# Substitutions in a minibinder against an NTF2-related export protein

The target was an NTF2-related export protein from Rhabditomorpha: MATDLDRLDEEICKEASSFTKIFYDAMDRKRDKINYLYCDSGSTLVWNGNAVSGCDNIFKFISSLPETDHHLVSVDVQRVNAGLPGSPDLLTVTTAGNVTLGGTVHGFTHTFILMIEDGKYKVRSERFRYVD

The starting design was a 73-residue minibinder: SRLRRVAEEILEVARRYGKESLVREPLERHVENAERRGQEGLAAAHLSEILADMRRFGPPYINGIRYYFRDDQ

Here is the predicted structure of the unmutated complex.
């Protein structure tokens, strides 16, 4: 039988895979629904160095972006607070790939801090950067 | 190369927390794949973000590095 650490790693890999599929599908094809993926209690975005605070403001910012089409190359996930008493379970998910934004292709990295809110992992914070 | 320098820094952090054996093989595989595909810049950027997270969260928050390659995507 796999160790407890191996089982835990498999579970968070599945969570990260599910989250990234849902998130980029929403960003690319269901953008009017993307605000549901953010923590209502507070969320932040840093987009190419531009900070945006609060889920309403993030939604406005994302809505102002041209149409996007993301292609993921790599995904990494780590559990942040494993084993700390009283701490919320957090995941850090880091993706890299290419995005077509308004017809222009960019490399990108994208990092999320995910926190469970209402039984689902939601974006607590994220940062997104183009890669030249 | 920048990619290999960042990868070595990741291994140094992992070693400090006793996690090198969990990280070395998947990391080396990722680096080799990126070099083969000509994606060194993207991979270096990705690993740099991972390294920043490892430094920020420290032990006991480091579980290791997991990669998903979407070769058919």
């Amino acid at each position: 039988m796999a160790t407890d650490l191996d089982r835990l790693d498999e579970e968070i890999c599945k969570e990260a895979s599910s989250f990234t599929k849902i998130f980029y599908d929403a960003m690319d094809r269901k953008r009017d629904k993307i605000n549901y993926l953010y923590c209502d209690s507070g969320s932040t975005l840093v987009w190419n160095g531009n900070a945006v605070s609060g889920c309403d403001n993030i939604f406005k910012f994302i809505s102002s972006l041209p149409e996007t089409d993301h292609h993921l190359v790599s995904v990494d996930v780590q559990r942040v607070n494993a084993g700390l008493p009283g701490s919320p379970d957090l995941l850090t998910v880091t993706t890299a790939g290419n995005v077509t934004l308004g017809g222009t292709v960019h490399g990108f990295t994208h990092t999320f801090i995910l926190m469970i809110e209402d039984g689902k992992y939601k974006v607590r914070s994220e940062r997104f950067r183009y890669v030249d | 190369s920048r990619l290999r320098r960042v990868a070595e820094e990741i291994l140094e952090v992992a070693r400090r927390y006793g996690k090198e054996s969990l990280v070395r093989e998947p990391l080396e595989r990722h680096v080799e794949n990126a070099e083969r595909r000509g994606q060194e810049g993207l991979a270096a950027a990705h690993l740099s973000e991972i390294l920043a997270d490892m430094r920020r969260f420290g032990p006991p928050y480091i579980n290791g590095i997991r990669y998903y390659f979407r070769d058919d995507q």

The site lay mainly on the target's β-strands, where small side chains such as Thr94 and Ala96 were joined by the charged Asp76 and Arg127. A target helix added Asp9. The binder laid helix 3 across the strands, with further contacts from helix 4 and the following loop.

All structures and binding effects described here were computed, and confirming them would take experiments. Each step altered the template, meaning the best binder so far, and was judged against it.

## Ile65Ala, Arg66Asn and Tyr67Phe

In the binder's loop, Ile65 grazed target Asp76, Arg66 formed a salt bridge with target Asp9, and Tyr67 rested on target Ser74. The substitutions were predicted to be harmless but brought no gain, so the template stayed. Asn66 lost the bridge, while Ala65 and Phe67 met target Gln78 and Asp76, respectively, perhaps compensating.

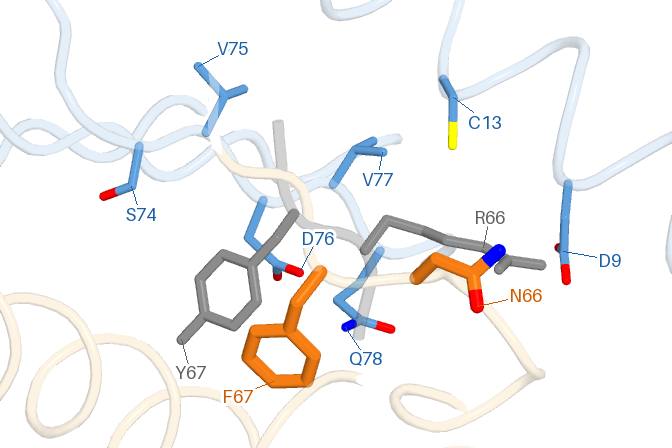
Arg66Asn and Tyr67Phe near target Asp9, Ser74 and Asp76, with old side chains gray, new ones orange and target residues blue. Dashes in these pictures mark polar contacts in a single prediction; the text goes by what most predictions agree on, which may be fewer bonds.

## Arg66Glu and Tyr68Phe

This step reversed the charge facing target Asp9 and removed the hydroxyl from Tyr68, which lay against target Val75. The predicted loss was large. No reliable pose emerged, although repulsion between Glu66 and the target's aspartates was a plausible cause.

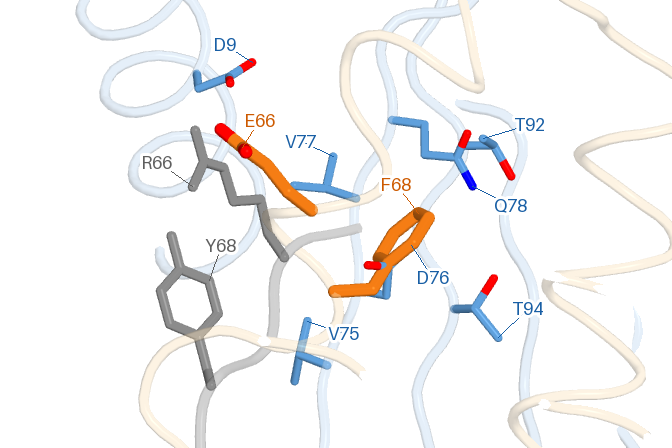
Arg66Glu and Tyr68Phe laid onto the earlier pose, near target Asp9, Val75 and Asp76.

## Gly41Ser, Gly64Arg and Arg66Asn

Gly41 in helix 3 brushed target Val131, Gly64 in helix 4 brushed target Val77 and Gln78, and Arg66 paired with target Asp9. The modelled interaction got weaker. The binder adopted a different pose, with Arg64 against target Tyr36 and no stable partner for Ser41 or Asn66, obscuring the individual effects.

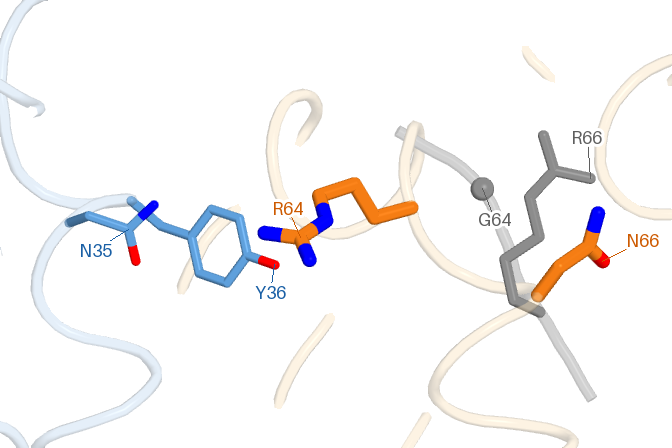
Arg66Asn and Gly64Arg with target Asn35 and Tyr36, the old binder laid onto the new pose.

## Tyr67Phe and Arg70Val

Loop residues Tyr67 and Arg70 contacted target Ser74 and Leu72, respectively. The variant was predicted to bind better and became the template. Phe67 only skimmed target Asp76, while Val70 stayed against Leu72. Valine may have suited that nonpolar neighbour, but the contacts offered no clear explanation.

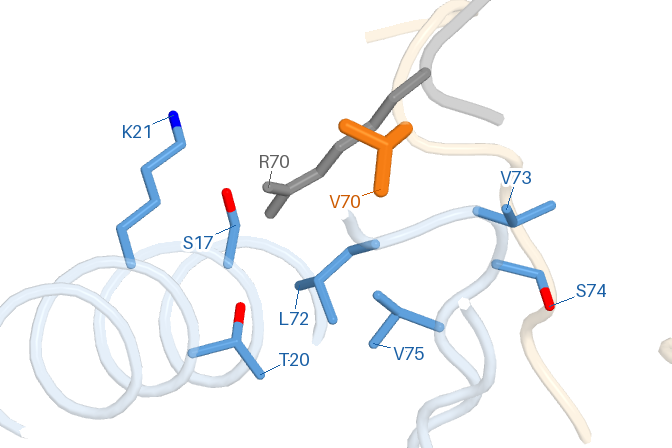
Arg70Val beside target Leu72, Val73, Ser74 and Val75.

## Gln39Phe, Glu49Gln and Tyr68Leu

In helix 3, Gln39 grazed target Val73 and Glu49 formed salt bridges with target Arg127 and Arg129; loop residue Tyr68 touched target Val75. A large predicted loss followed. The pose shifted, with Phe39 against Val73 and Leu68 against target Asp9, Ile12 and Val77. Neutral Gln49 lost both bridges, possibly loosening helix 3.

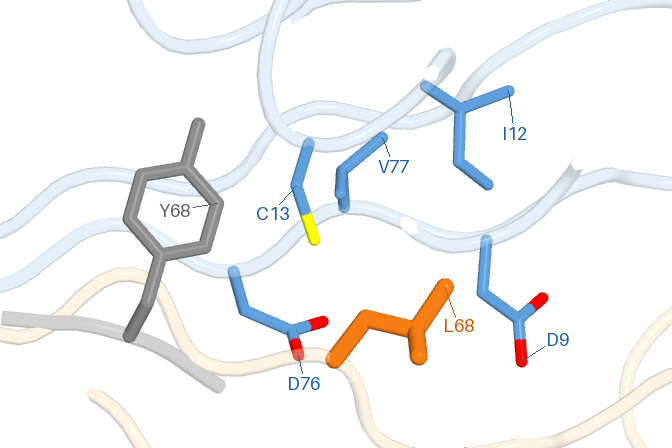
Tyr68Leu near target Asp9, Ile12 and Val77, the old binder laid onto the new pose.

## Ile50Tyr, Asp53Tyr and Asn63Gln

Along helix 3, Ile50 covered target Asp76 and Thr94, and Asp53 paired with target Arg127. Asn63 in helix 4 had no lasting partner. The modelled interaction got much weaker. Tyr50 retained only Asp76, Tyr53 traded the salt bridge for contact with target Thr92, and Gln63 grazed target Asp9. Lost charge and added bulk may both have contributed.

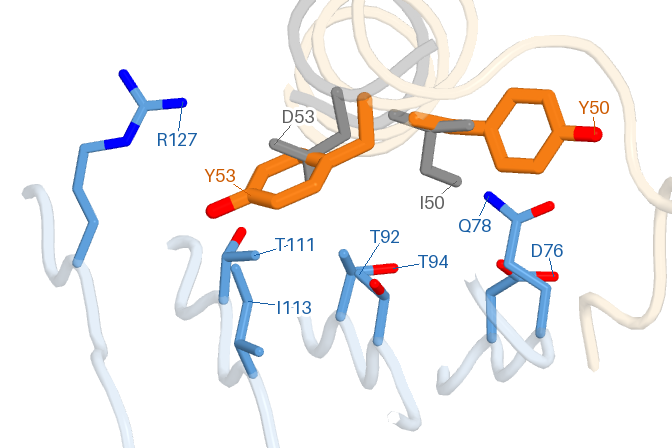
Asp53Tyr and Ile50Tyr near target Asp76, Thr92, Thr94 and Arg127.

## Tyr61Val and Tyr68Val

Tyr61 in helix 4 spanned target Gln78, Val80 and Thr92, while Tyr68 met target Val75. The pair of valines was predicted to be harmful. Val68 gained a backbone hydrogen bond with Val75, but Val61 reached only target Asn81, suggesting that it was too small to replace the ring.

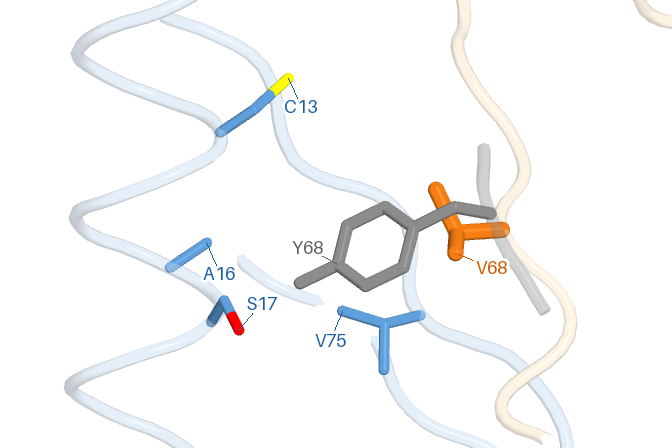
Tyr68Val near target Cys13 and Val75.

## Ile50Pro and Gly64Arg

Ile50 sat on target Asp76 and Thr94, whereas Gly64 scarcely reached target Val77 and Gln78. This variant was predicted to bind far worse. Arg64 formed salt bridges with target Asp6 and Asp9, but binder Arg66 lost its own, and Pro50 made only faint contacts. Proline lacks a backbone amide hydrogen and probably disturbed helix 3.

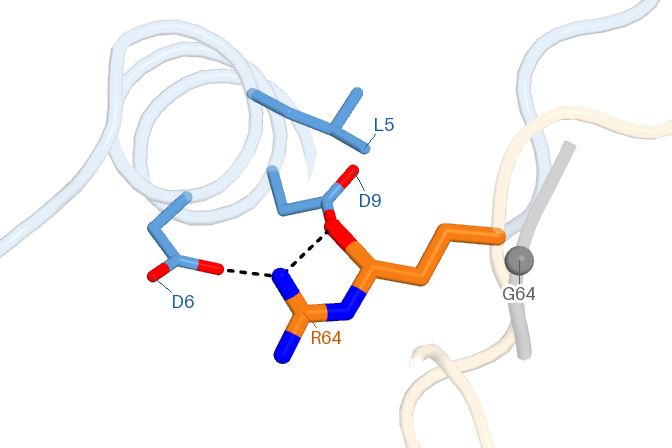
Gly64Arg beside target Leu5, Asp6 and Asp9.

## Glu49Leu, Asn63Tyr and Arg66Thr

Glu49 paired with target Arg127 and Arg129, and Arg66 with target Asp9, while Asn63 was unengaged. The combination was predicted to be very harmful. Tyr63 reached target Leu5, Arg79 and Ala82, and Thr66 hydrogen-bonded to target Asp76 and Val77. These additions apparently could not offset the salt bridges lost at binder positions 49, 53 and 66.

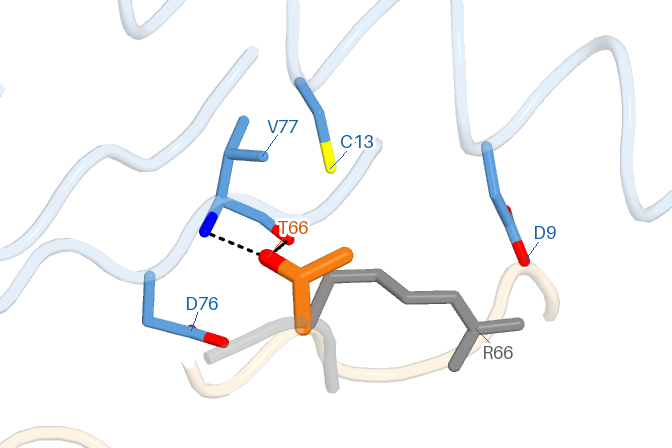
Arg66Thr among target Asp9, Cys13, Asp76 and Val77.

## Leu42Val, His46Arg and Tyr61Leu

In helix 3, Leu42 nestled against target Val73, Ala96, Gly97 and Val131, and His46 hydrogen-bonded to target Ser74 and the Thr94 backbone. Tyr61 covered the patch around target Val80. The result was a large predicted loss, and the binder could not be placed with confidence. The replacements may have fitted these closely contacted surfaces poorly.

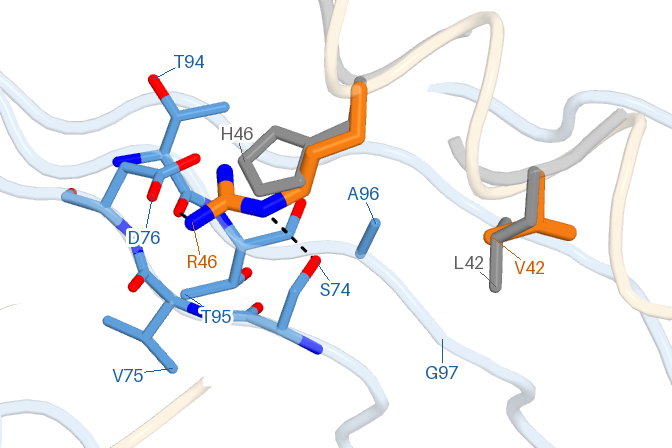
His46Arg and Leu42Val with target Ser74, Thr94, Ala96 and Gly97.

## Leu42Phe, His46Asn and Phe57Ile

Leu42 and His46, which both touched target Ala96, were replaced along with Phe57, a helix 3 contact of target Ile113. Predicted binding was far worse, again without a dependable pose. The two steps together suggested a need for Leu42, His46 or both, although neither was tested alone.

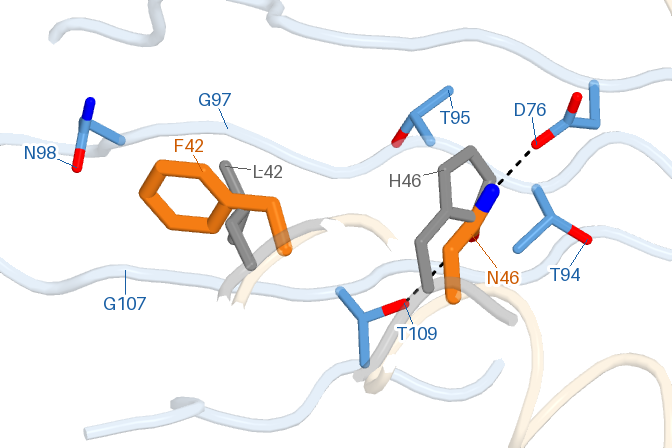
His46Asn and Leu42Phe with target Asp76, Thr94 and Gly97.

## His30Phe, Gly41Glu and Tyr68Arg

His30 in helix 2 grazed target Ser74, Gly41 had no persistent contact, and Tyr68 leaned on target Val75. The modelled interaction got stronger, and all three substitutions were carried forward. Phe30 settled against Ser74, Glu41 reached target Val131, and Arg68 made a backbone hydrogen bond with Val75. Broader packing and strand-like pairing plausibly outweighed binder Phe57's lost contact with target Ile113.

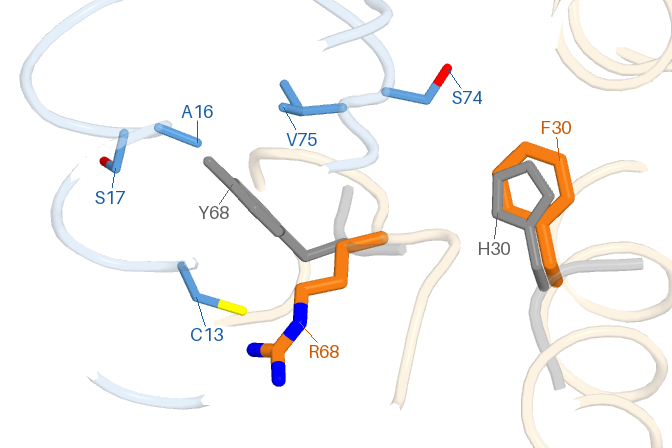
Tyr68Arg and His30Phe near target Ser74 and Val75.

## Glu41Arg, Asn63Glu and Gly64Arg

Glu41 touched target Val131, Asn63 now hydrogen-bonded to the backbone of target Arg79, and Gly64 brushed target Asp9 and Gln78. A predicted gain made this variant the template. Glu63 lost its partner, but Arg41 added a hydrogen bond to the backbone of target Asp132, Arg64 bridged to Asp9, and binder His46 hydrogen-bonded to target Asp76. Both arginines probably suited their acidic surroundings, which would imply that the earlier losses with Gly64Arg depended on context.

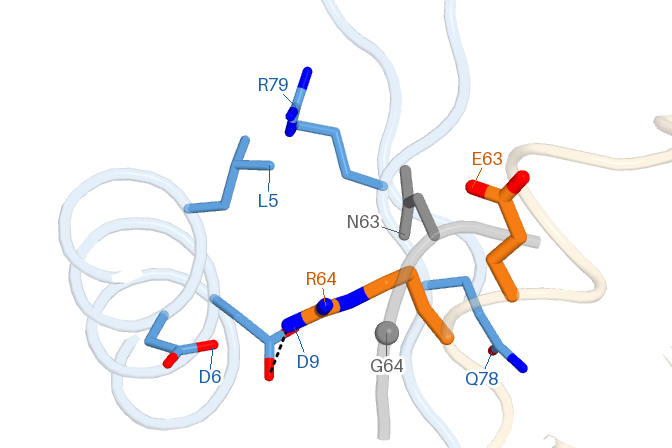
Gly64Arg and Asn63Glu near target Asp9, Gln78 and Arg79.

## Ile65Ser and Phe67Arg

In the loop, Ile65 lightly touched target Asp76 and Gln78, and the Phe67 backbone hydrogen-bonded to Asp76. The modelled interaction got far weaker. Ser65 hydrogen-bonded to Gln78, but binder positions 67 and 46 both lost their bonds to Asp76. The nonpolar side chains may have helped to position the loop.

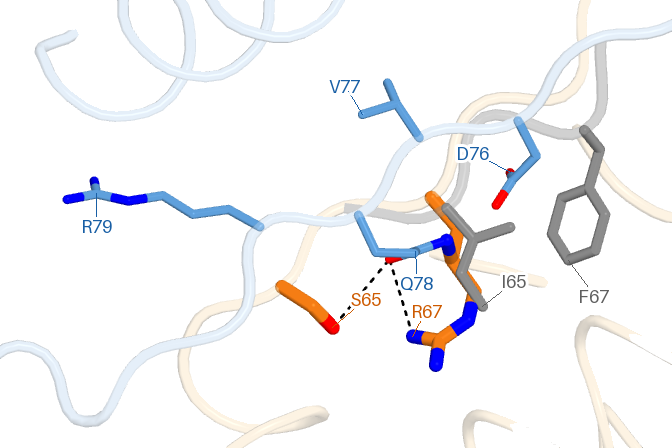
Phe67Arg and Ile65Ser near target Asp76 and Gln78, the old binder laid onto the new pose.

## Leu22Ala, Arg41Lys and Ile65Phe

Leu22 in helix 2 had no regular target partner, Arg41 held target Val131 and Asp132, and Ile65 skimmed target Asp76 and Gln78. The variant was predicted to bind worse. Phe65 pressed against Gln78, while Lys41 kept both neighbours without the hydrogen bond. That missing bond, or poorer packing within the binder around Ala22, could have been responsible.

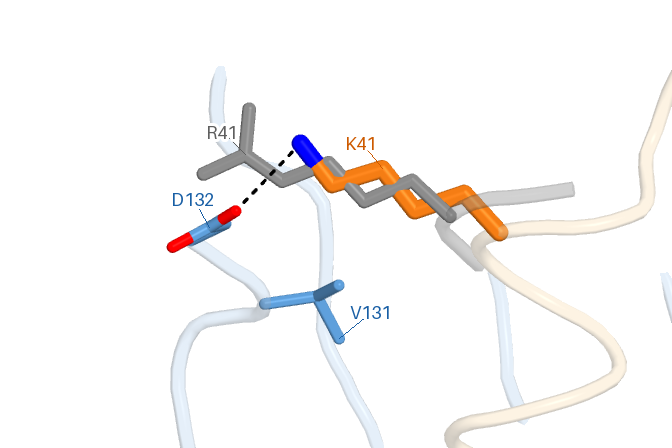
Arg41Lys beside target Val131 and Asp132.

## Ile50Asn, Pro60Asp and Arg64Asp

Ile50 lay on target Asp76 and Thr94; in helix 4, Pro60 grazed target Arg79 and Arg64 paired with target Asp9. Together the substitutions produced a predicted loss. Asn50 hydrogen-bonded to Asp76 but left Thr94, and Asp60 remained peripheral. Asp64 placed a negative charge beside Asp9, probably turning attraction into repulsion.

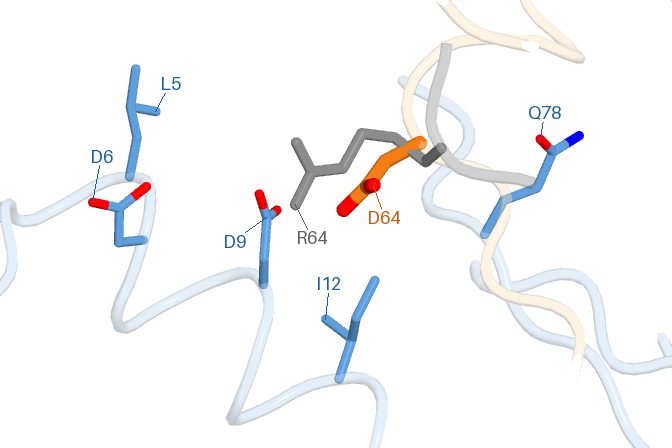
Arg64Asp near target Asp6 and Asp9.

## Glu49Asn, Ile65Phe and Val70Ile

Glu49 bridged to target Arg127, Ile65 brushed target Asp76 and Gln78, and Val70 lay along target Leu72 to Val75, pairing backbones with Val73. The set was predicted to be harmful. Asn49 exchanged its bridge for a hydrogen bond to target Thr109, Phe65 met Gln78, and Ile70 paired with Val75 instead. The lost charge or the displaced loop may have mattered.

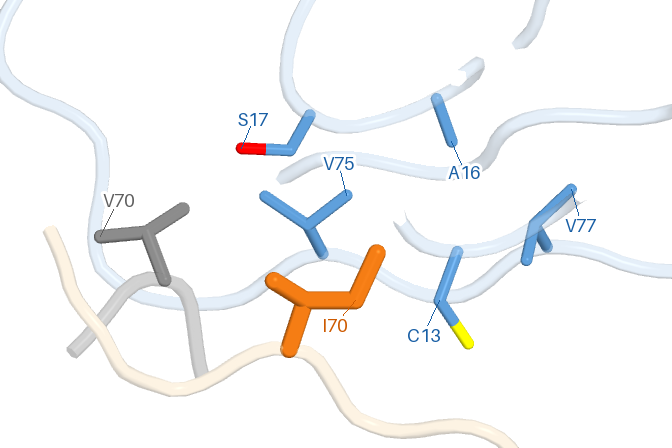
Val70Ile near target Cys13 and Val75, the old binder laid onto the new pose.

## The resulting design and the target's preferences

The best design carried His30Phe, Gly41Arg, Asn63Glu, Gly64Arg, Tyr67Phe, Tyr68Arg and Arg70Val. It was predicted to bind far better than the start, with a confidently modelled interface.

Its sequence was: SRLRRVAEEILEVARRYGKESLVREPLERFVENAERRGQERLAAAHLSEILADMRRFGPPYIERIRFRFVDDQ

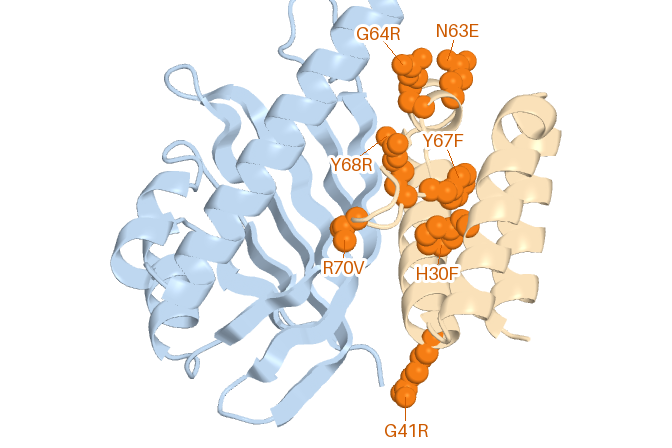
The final complex, with the target pale blue, the binder pale orange and side chains differing from the start as orange spheres.

Because substitutions came in groups, individual preferences remained inferences. On binder helix 3, the predictions favored Leu42, His46 and Ile50 against the target's strands, and acidic residues at 49 and 53 facing target Arg127. They also favored aromatic rings at 57 and 61 over target Val80 and Thr92, and arginines at 41 near target Asp132 and at 64 near target Asp9. The preferred loop kept nonpolar Ile65 and Phe67 and paired its backbone with target Val75 and Val73 through positions 68 and 70.

Binder Arg66 was replaceable in one combination, but the predictions argued against negative charge at 64 or 66. They likewise disfavored neutralizing 49 or 53, shrinking 61, placing proline in helix 3, and replacing Leu42 and His46 together.